The nanobody in this study covered a mostly uncharged patch of β-strands and neighbouring loops on an Ig-like domain-containing protein from Pseudomonadota. The surface was rich in threonine and small aliphatic side chains, with acidic residues along one edge.

Target sequence: MTNTVPVADGEIVTTPEDTAIGGELLTNDRDPDGDPLHIAGFTVGGQTYQPGDTARLPGVGALTVNRDGSYRFTPVADWNGTAPVVTYTVSDGNDGGTATALLVITVT

Starting nanobody: QVQLVESGGGLVQAGGSLRLSCAASGSISNIVAFGWYRQAPGKQRELVAAINNLGDTYYADSVKGRFTISRDNAKNTVYLQMNSLKPGDTAVYYCNLYALSYDGNASYWGQGTQVTVSS

This is the structural model for those sequences.
């Protein structure tokens, strides 16, 4: 069987206190058949968000995850620690399905 | 450097329970999060549950209320208690973890343990 599904291995990122961080979730996540990938959604703080939504996390910061895989996290001032668990869902846009993985964010 | 060893899988009848364990060994510090993924034949690997170093958790909708993730920081071990098991829970279960180190952030994966739920 050569069924092609997305691969999402997850990421851990770290930023200094008071410092926004951005990145790309899909950089090495390719469908072996070459199908384009996108973010279908993300969860944080017990809530599900659409791509492009901004999740506001009281006492922690704000997180946006976009359809193209870009994301940005802005910590609140004078805070360090671990953000609530973030998951993201990658889709290949086909009947081949989706994959969900962790985005681990720490502020030091 | 870091090795993850899953245990606790096996064959169980529908309605039964299993407890998976994943122990991390080696030169490990500052574990930030653990995750449990599963992969059934012909399907993609999916995130089932996760827990971070502050005790915040995530569960996939398909397992909410039936599965509980927990961790033992003294043993660098994560657990997945699986209750009310269904044939659709049949899969290889993988643990992974995310850690901070002097050489940068790192993630590690176990080899997986089979869970089979008979009807």

Residues are numbered sequentially along each chain, without an antibody numbering scheme. In the starting model, CDR2 lay against the target's T82–T87 stretch, CDR1 and CDR3 met around its I12 and V104, and framework residues reached its L102 and D9.

All structures were predicted, and each effect came from comparing computed interfaces rather than from measurement. Every candidate was made by mutating the template, the best nanobody up to that point, and was ranked against it.

## Candidate 1: A50V+N105Y

In CDR2, A50 rested against the target's L102. In CDR3, N105 touched the target's I12 and hydrogen-bonded to its backbone and to T14. Enlarging both residues made the candidate rank far worse, and the model could not place it reliably on the target. Crowding at either site was plausible, but the two mutations could not be judged separately.

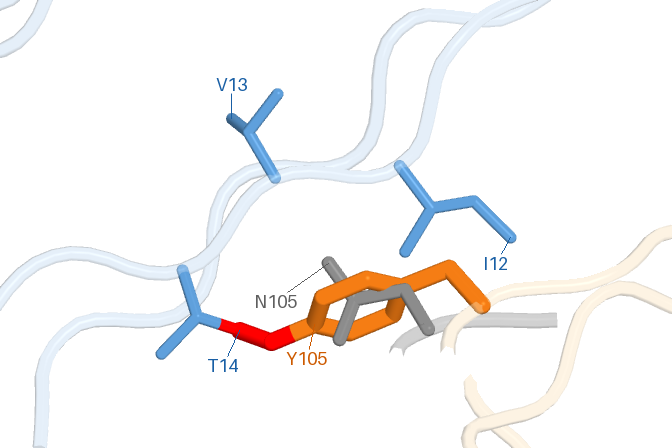
N105Y beside the target's I12, V13 and T14, with the old side chain in gray, the new one in orange and target residues in blue. Here and below, any dashes link polar atoms that lie close in one sampled model; a bond that most other predictions lack is treated as absent in the text.

## Candidate 2: D56A

D56 in CDR2 lay against the target's P84 and V85 and hydrogen-bonded to the V85 backbone. Trimming it to alanine was predicted to destabilize the complex. A56 only grazed V85. A methyl group cannot accept a hydrogen bond and covers little surface, which probably explained the decline.

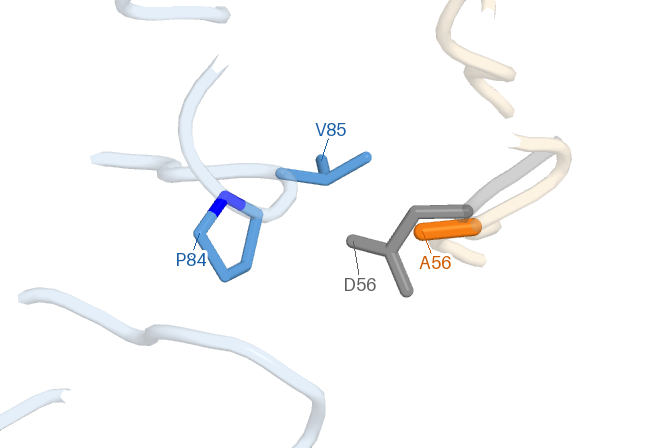
D56A with the target's P84 and V85.

## Candidate 3: G104R

The CDR3 glycine G104 had no consistent contact with the target. With arginine there, the ranking was essentially unchanged, and the template was retained. R104 found no partner either. Elsewhere, the nanobody's N105 lost its hydrogen bond to the target's I12, and its Q44 stopped packing against the target's A99, apparently at little cost.

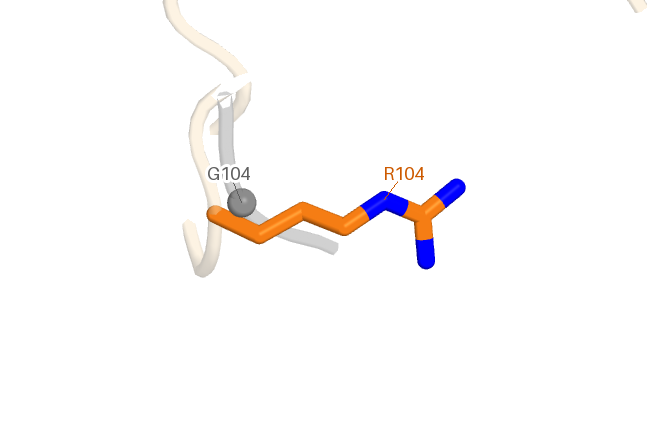
G104R, with no target residue near enough to be drawn.

## Candidate 4: T57V

T57 in CDR2 only brushed the target's V85. The valine variant ranked level with the template and was not kept. V57 made the same faint contact, and the nanobody's Q44 again let go of the target's A99. Swapping a hydroxyl for a methyl preserves shape, and probably mattered little in a residue so lightly engaged.

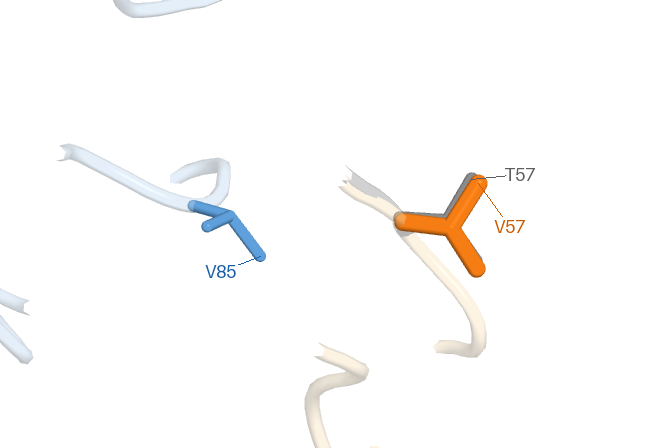
T57V next to the target's V85.

## Candidate 5: I31Y+A106E

I31 in CDR1 had no lasting target contact, while A106 in CDR3 grazed the target's I12. The pair left predicted stability about where it was, so the template stood. Neither new side chain engaged the target, the likely reason that added bulk and charge did so little. The nanobody's Q44 traded packing against the target's A99 for a hydrogen bond to the target's G96 backbone.

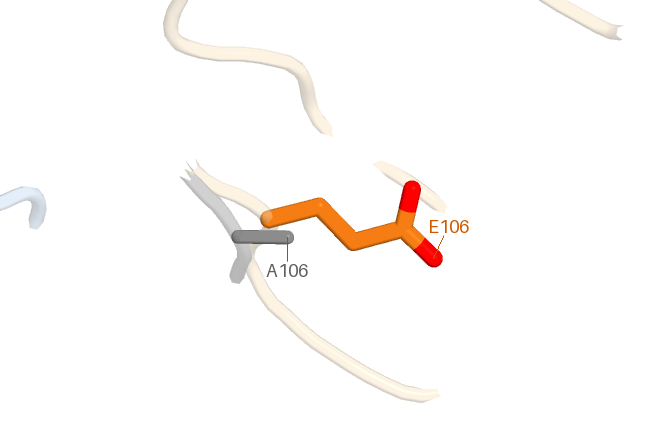
A106E, with no target residue within drawing distance.

## Candidate 6: N52Y+A99V+L100G+N105S

N52 in CDR2 sat against the target's T82 and V85 and hydrogen-bonded to the A83 backbone. In CDR3, A99 skimmed the target's I12, L100 packed against it, and N105 bonded to I12 and T14. This candidate ranked far worse, and no trustworthy binding mode emerged. A tyrosine might not have fitted the snug site of N52, and glycine removed the leucine's packing, but no single mutation could be blamed.

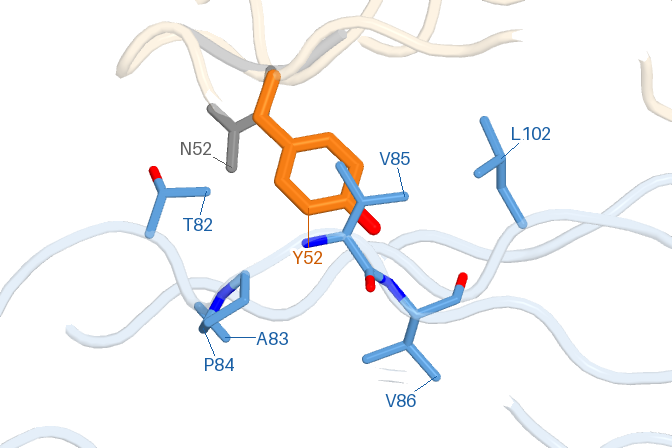
N52Y, overlaid on the template's pose, with the target's T82–V86 and L102.

## Candidate 7: A99L+L100Y

These CDR3 neighbours both faced the target's I12, A99 loosely and L100 closely. Enlarging them made no appreciable difference to the ranking, and neither was adopted. L99 still only grazed I12, while Y100 lightly touched the target's I12, T14 and T108. Several weak contacts may have compensated for one firmer one.

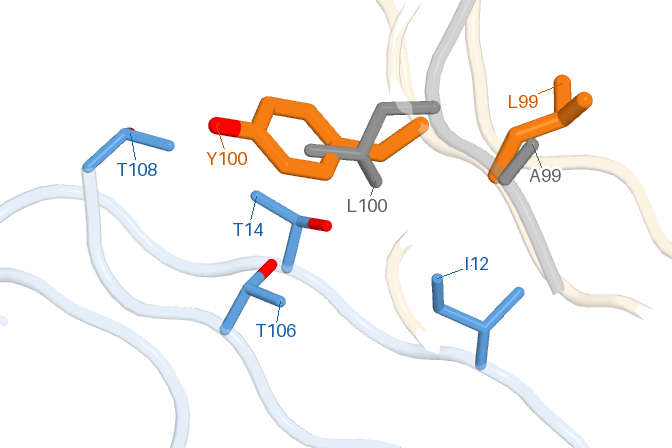
A99L+L100Y with the target's I12, T14, T106 and T108.

## Candidate 8: L100F

Here L100, which leaned on the target's I12, was mutated alone. The effect was predicted to be neutral, and leucine stayed. F100 packed against the target's T106 and T108 instead, suggesting that the ring had exchanged one patch of surface for another of similar value.

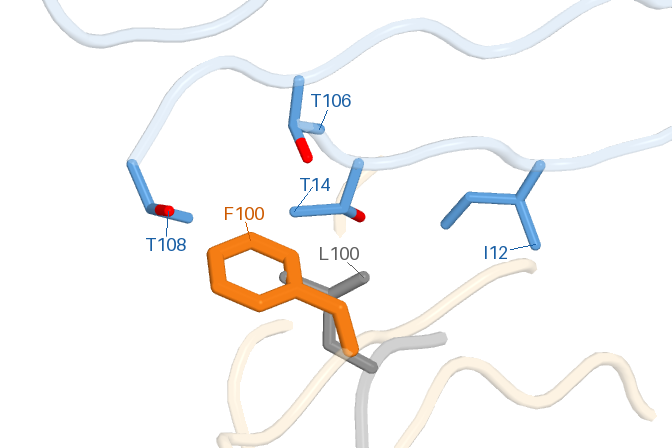
L100F among the target's I12, T14, T106 and T108.

## Candidate 9: A33V+N53D

A33 in CDR1 touched the target's V104, and N53 in CDR2 hydrogen-bonded to the target's T82. Together, the mutations were predicted to stabilize the complex, and this candidate became the template.

V33 stayed on V104, while D53 kept the hydrogen bond and also packed against T82. Valine may have filled the hydrophobic contact more fully, and a carboxylate is a good acceptor for a threonine hydroxyl, but their contributions were not separated. The gain came even though the framework's Y37 lost its contacts with the target's A101 and L102.

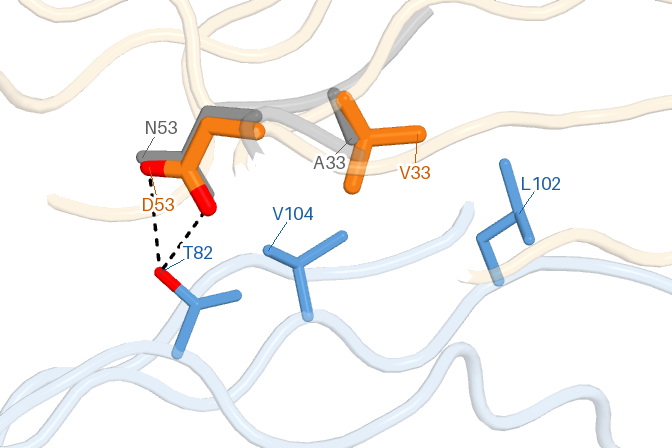
A33V+N53D with the target's T82, L102 and V104.

## Candidate 10: D53Q

The newly installed D53 both bonded to and packed against the target's T82. Glutamine in its place ranked worse. Q53 preserved both interactions, but the nanobody's neighbouring L54 no longer packed against T82. The longer, neutral side chain may have suited the loop less well, although the contacts offered only a partial explanation.

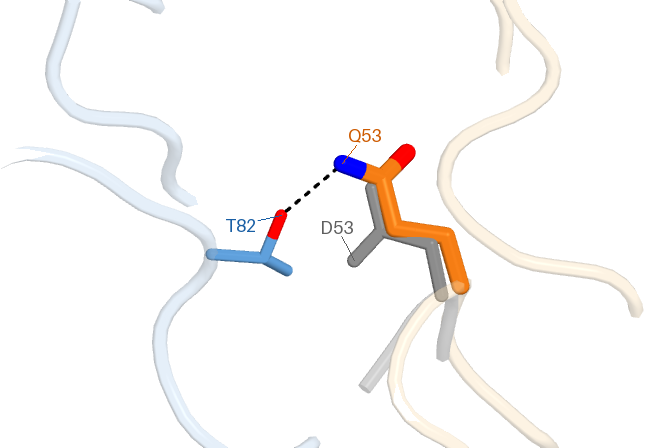
D53Q at the target's T82.

## Candidate 11: G104I

The nanobody's G104 still had no regular partner on the target. Isoleucine ranked neither better nor worse and was not carried forward. Like arginine before it, I104 formed no steady contact, so this position seemed to lie outside the interface.

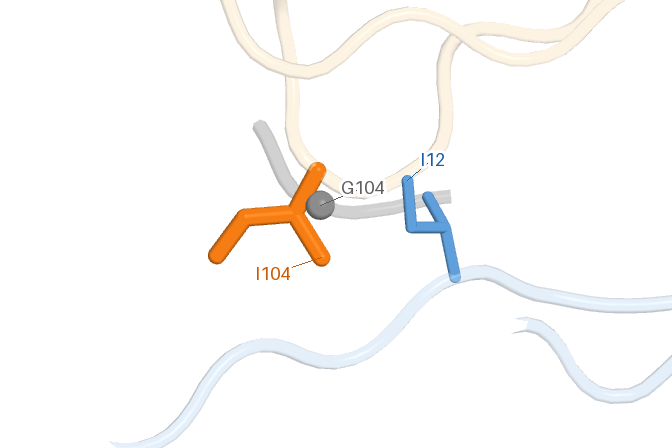
G104I near the target's I12.

## Candidate 12: V33I+N52D+D53T+G104N

V33 packed against the target's V104, N52 held its T82, A83 and V85, and D53 bonded to its T82. The nanobody's G104 was unengaged. The combination was predicted to destabilize the complex severely, leaving no dependable pose.

Aspartate lacks the hydrogen-bond donor of asparagine, which could have mattered at the A83 backbone. As in candidate 6, however, N52 was replaced alongside other mutations, so it remained only a suspect.

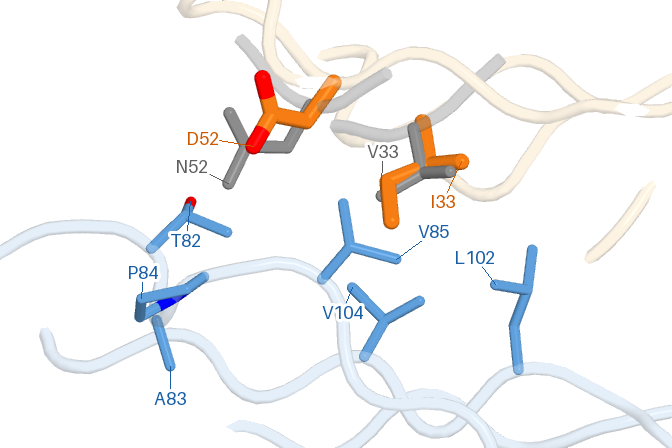
N52D and V33I with the target's T82–V85, L102 and V104.

## Candidate 13: D56I

D56 still lay along the target's P84 and V85, bonded to the V85 backbone. The isoleucine variant ranked far worse. I56 retained only the P84 contact, and the nanobody's L54 slipped off the target's T82. Both a small and a large nonpolar replacement had now fared poorly, implying that the hydrogen bond mattered more than hydrophobic bulk. The branched side chain may also have displaced the loop.

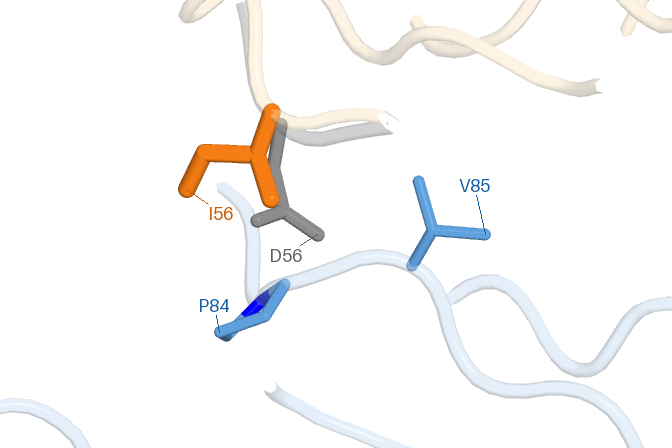
D56I against the target's P84 and V85.

## Candidate 14: S107K

S107, late in CDR3, made no persistent contact with the target. The lysine variant ranked better and took over as the template. K107 formed a salt bridge with the target's D9 and a hydrogen bond to its G10 backbone. Lysine's length and positive charge probably let it reach an acidic edge that serine could not, and as a lone mutation it could be credited with the gain.

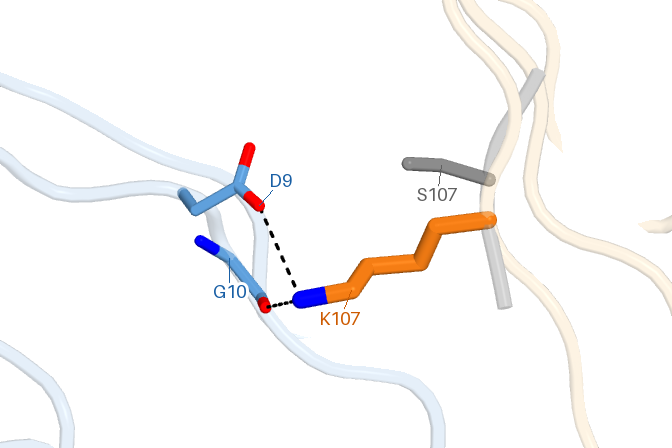
S107K with the target's D9 and G10.

## Candidate 15: N30R+I31Y+G104R+N105G

N30 and I31 in CDR1 and G104 in CDR3 had no steady target contacts. N105 packed against the target's I12 and bonded to its backbone. The four mutations were predicted to stabilize the complex, and all entered the template.

R30 gained a hydrogen bond to the target's T82, which the nanobody's V32 stopped packing against. Y31 and R104 remained unengaged, and G105 only grazed I12. The new bond was a plausible source of the gain, as was a more flexible CDR3, but neither was tested alone. N105 had proved dispensable in this setting, so the loss of its contacts was unlikely to explain candidates 1 and 6 by itself.

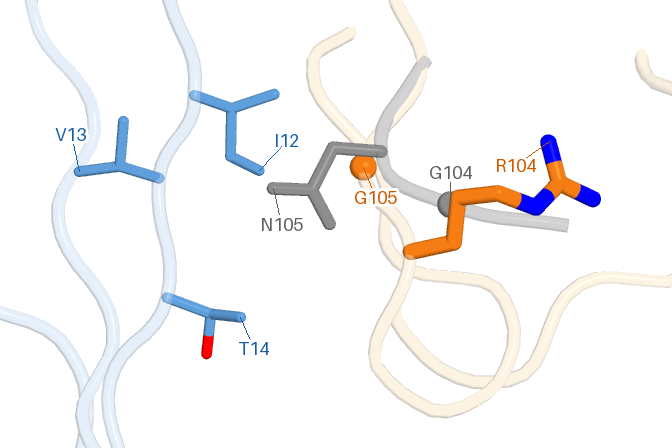
N105G and G104R with the target's I12, V13 and T14.

## Candidate 16: L54F+G105I

L54 in CDR2 now only brushed the target's T82, and G105 did the same to the target's I12. With larger hydrophobic residues at both positions, the candidate ranked worse and was dropped. F54 packed against the target's G81 and T82, and I105 against I12, but the nanobody's D56 lost its packing on V85. The added bulk may have shifted CDR2 out of a more valuable contact, though either mutation could have been responsible.

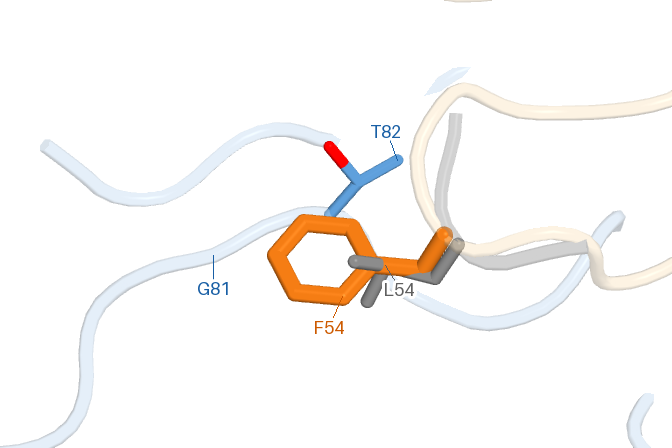
L54F beside the target's G81 and T82.

## The final design and what the target favored

Candidate 15 was the best overall and ranked far better than the starting nanobody, with a confidently predicted interface. It carried N30R+I31Y+A33V+N53D+G104R+N105G+S107K.

Final nanobody: QVQLVESGGGLVQAGGSLRLSCAASGSISRYVVFGWYRQAPGKQRELVAAINDLGDTYYADSVKGRFTISRDNAKNTVYLQMNSLKPGDTAVYYCNLYALSYDRGAKYWGQGTQVTVSS

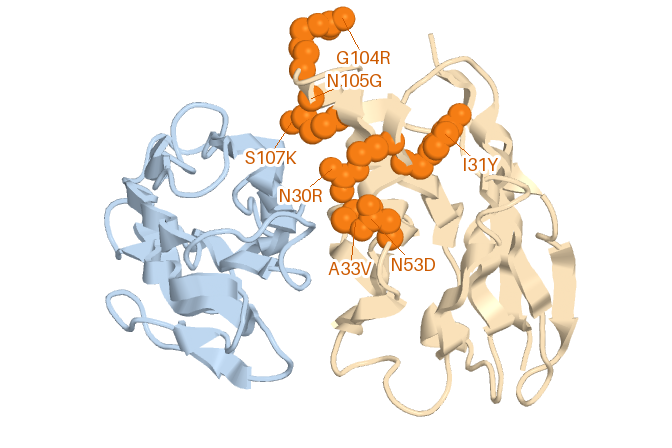
The final complex, with the target in pale blue, the nanobody in pale orange and the mutated side chains as orange spheres.

The predictions favored a hydrophobic centre with polar anchors on either side. In the centre, the nanobody's V32, V33, L47, A50, Y98 and L100 covered the target's I12, L102, V104 and T106. Position 100 also tolerated aromatic residues, without benefit.

On one side, the target's T82–V85 loop was best served by short hydrogen-bonding side chains: the nanobody's N52, D53 and, most clearly, D56. R30 added a bond to T82, and Y58 covered the target's V85 and T87. On the other side, the models favored a long, positively charged residue at nanobody position 107 to meet the target's D9 and G10.

Mutations at nanobody positions that hardly engaged the target, such as 57 and 104, offered little on their own. The predictions argued against nonpolar residues at 56 and glutamine at 53. Less certainly, because these changes came only in combinations, they also argued against replacing N52 or adding bulk at 50, 54 and 105.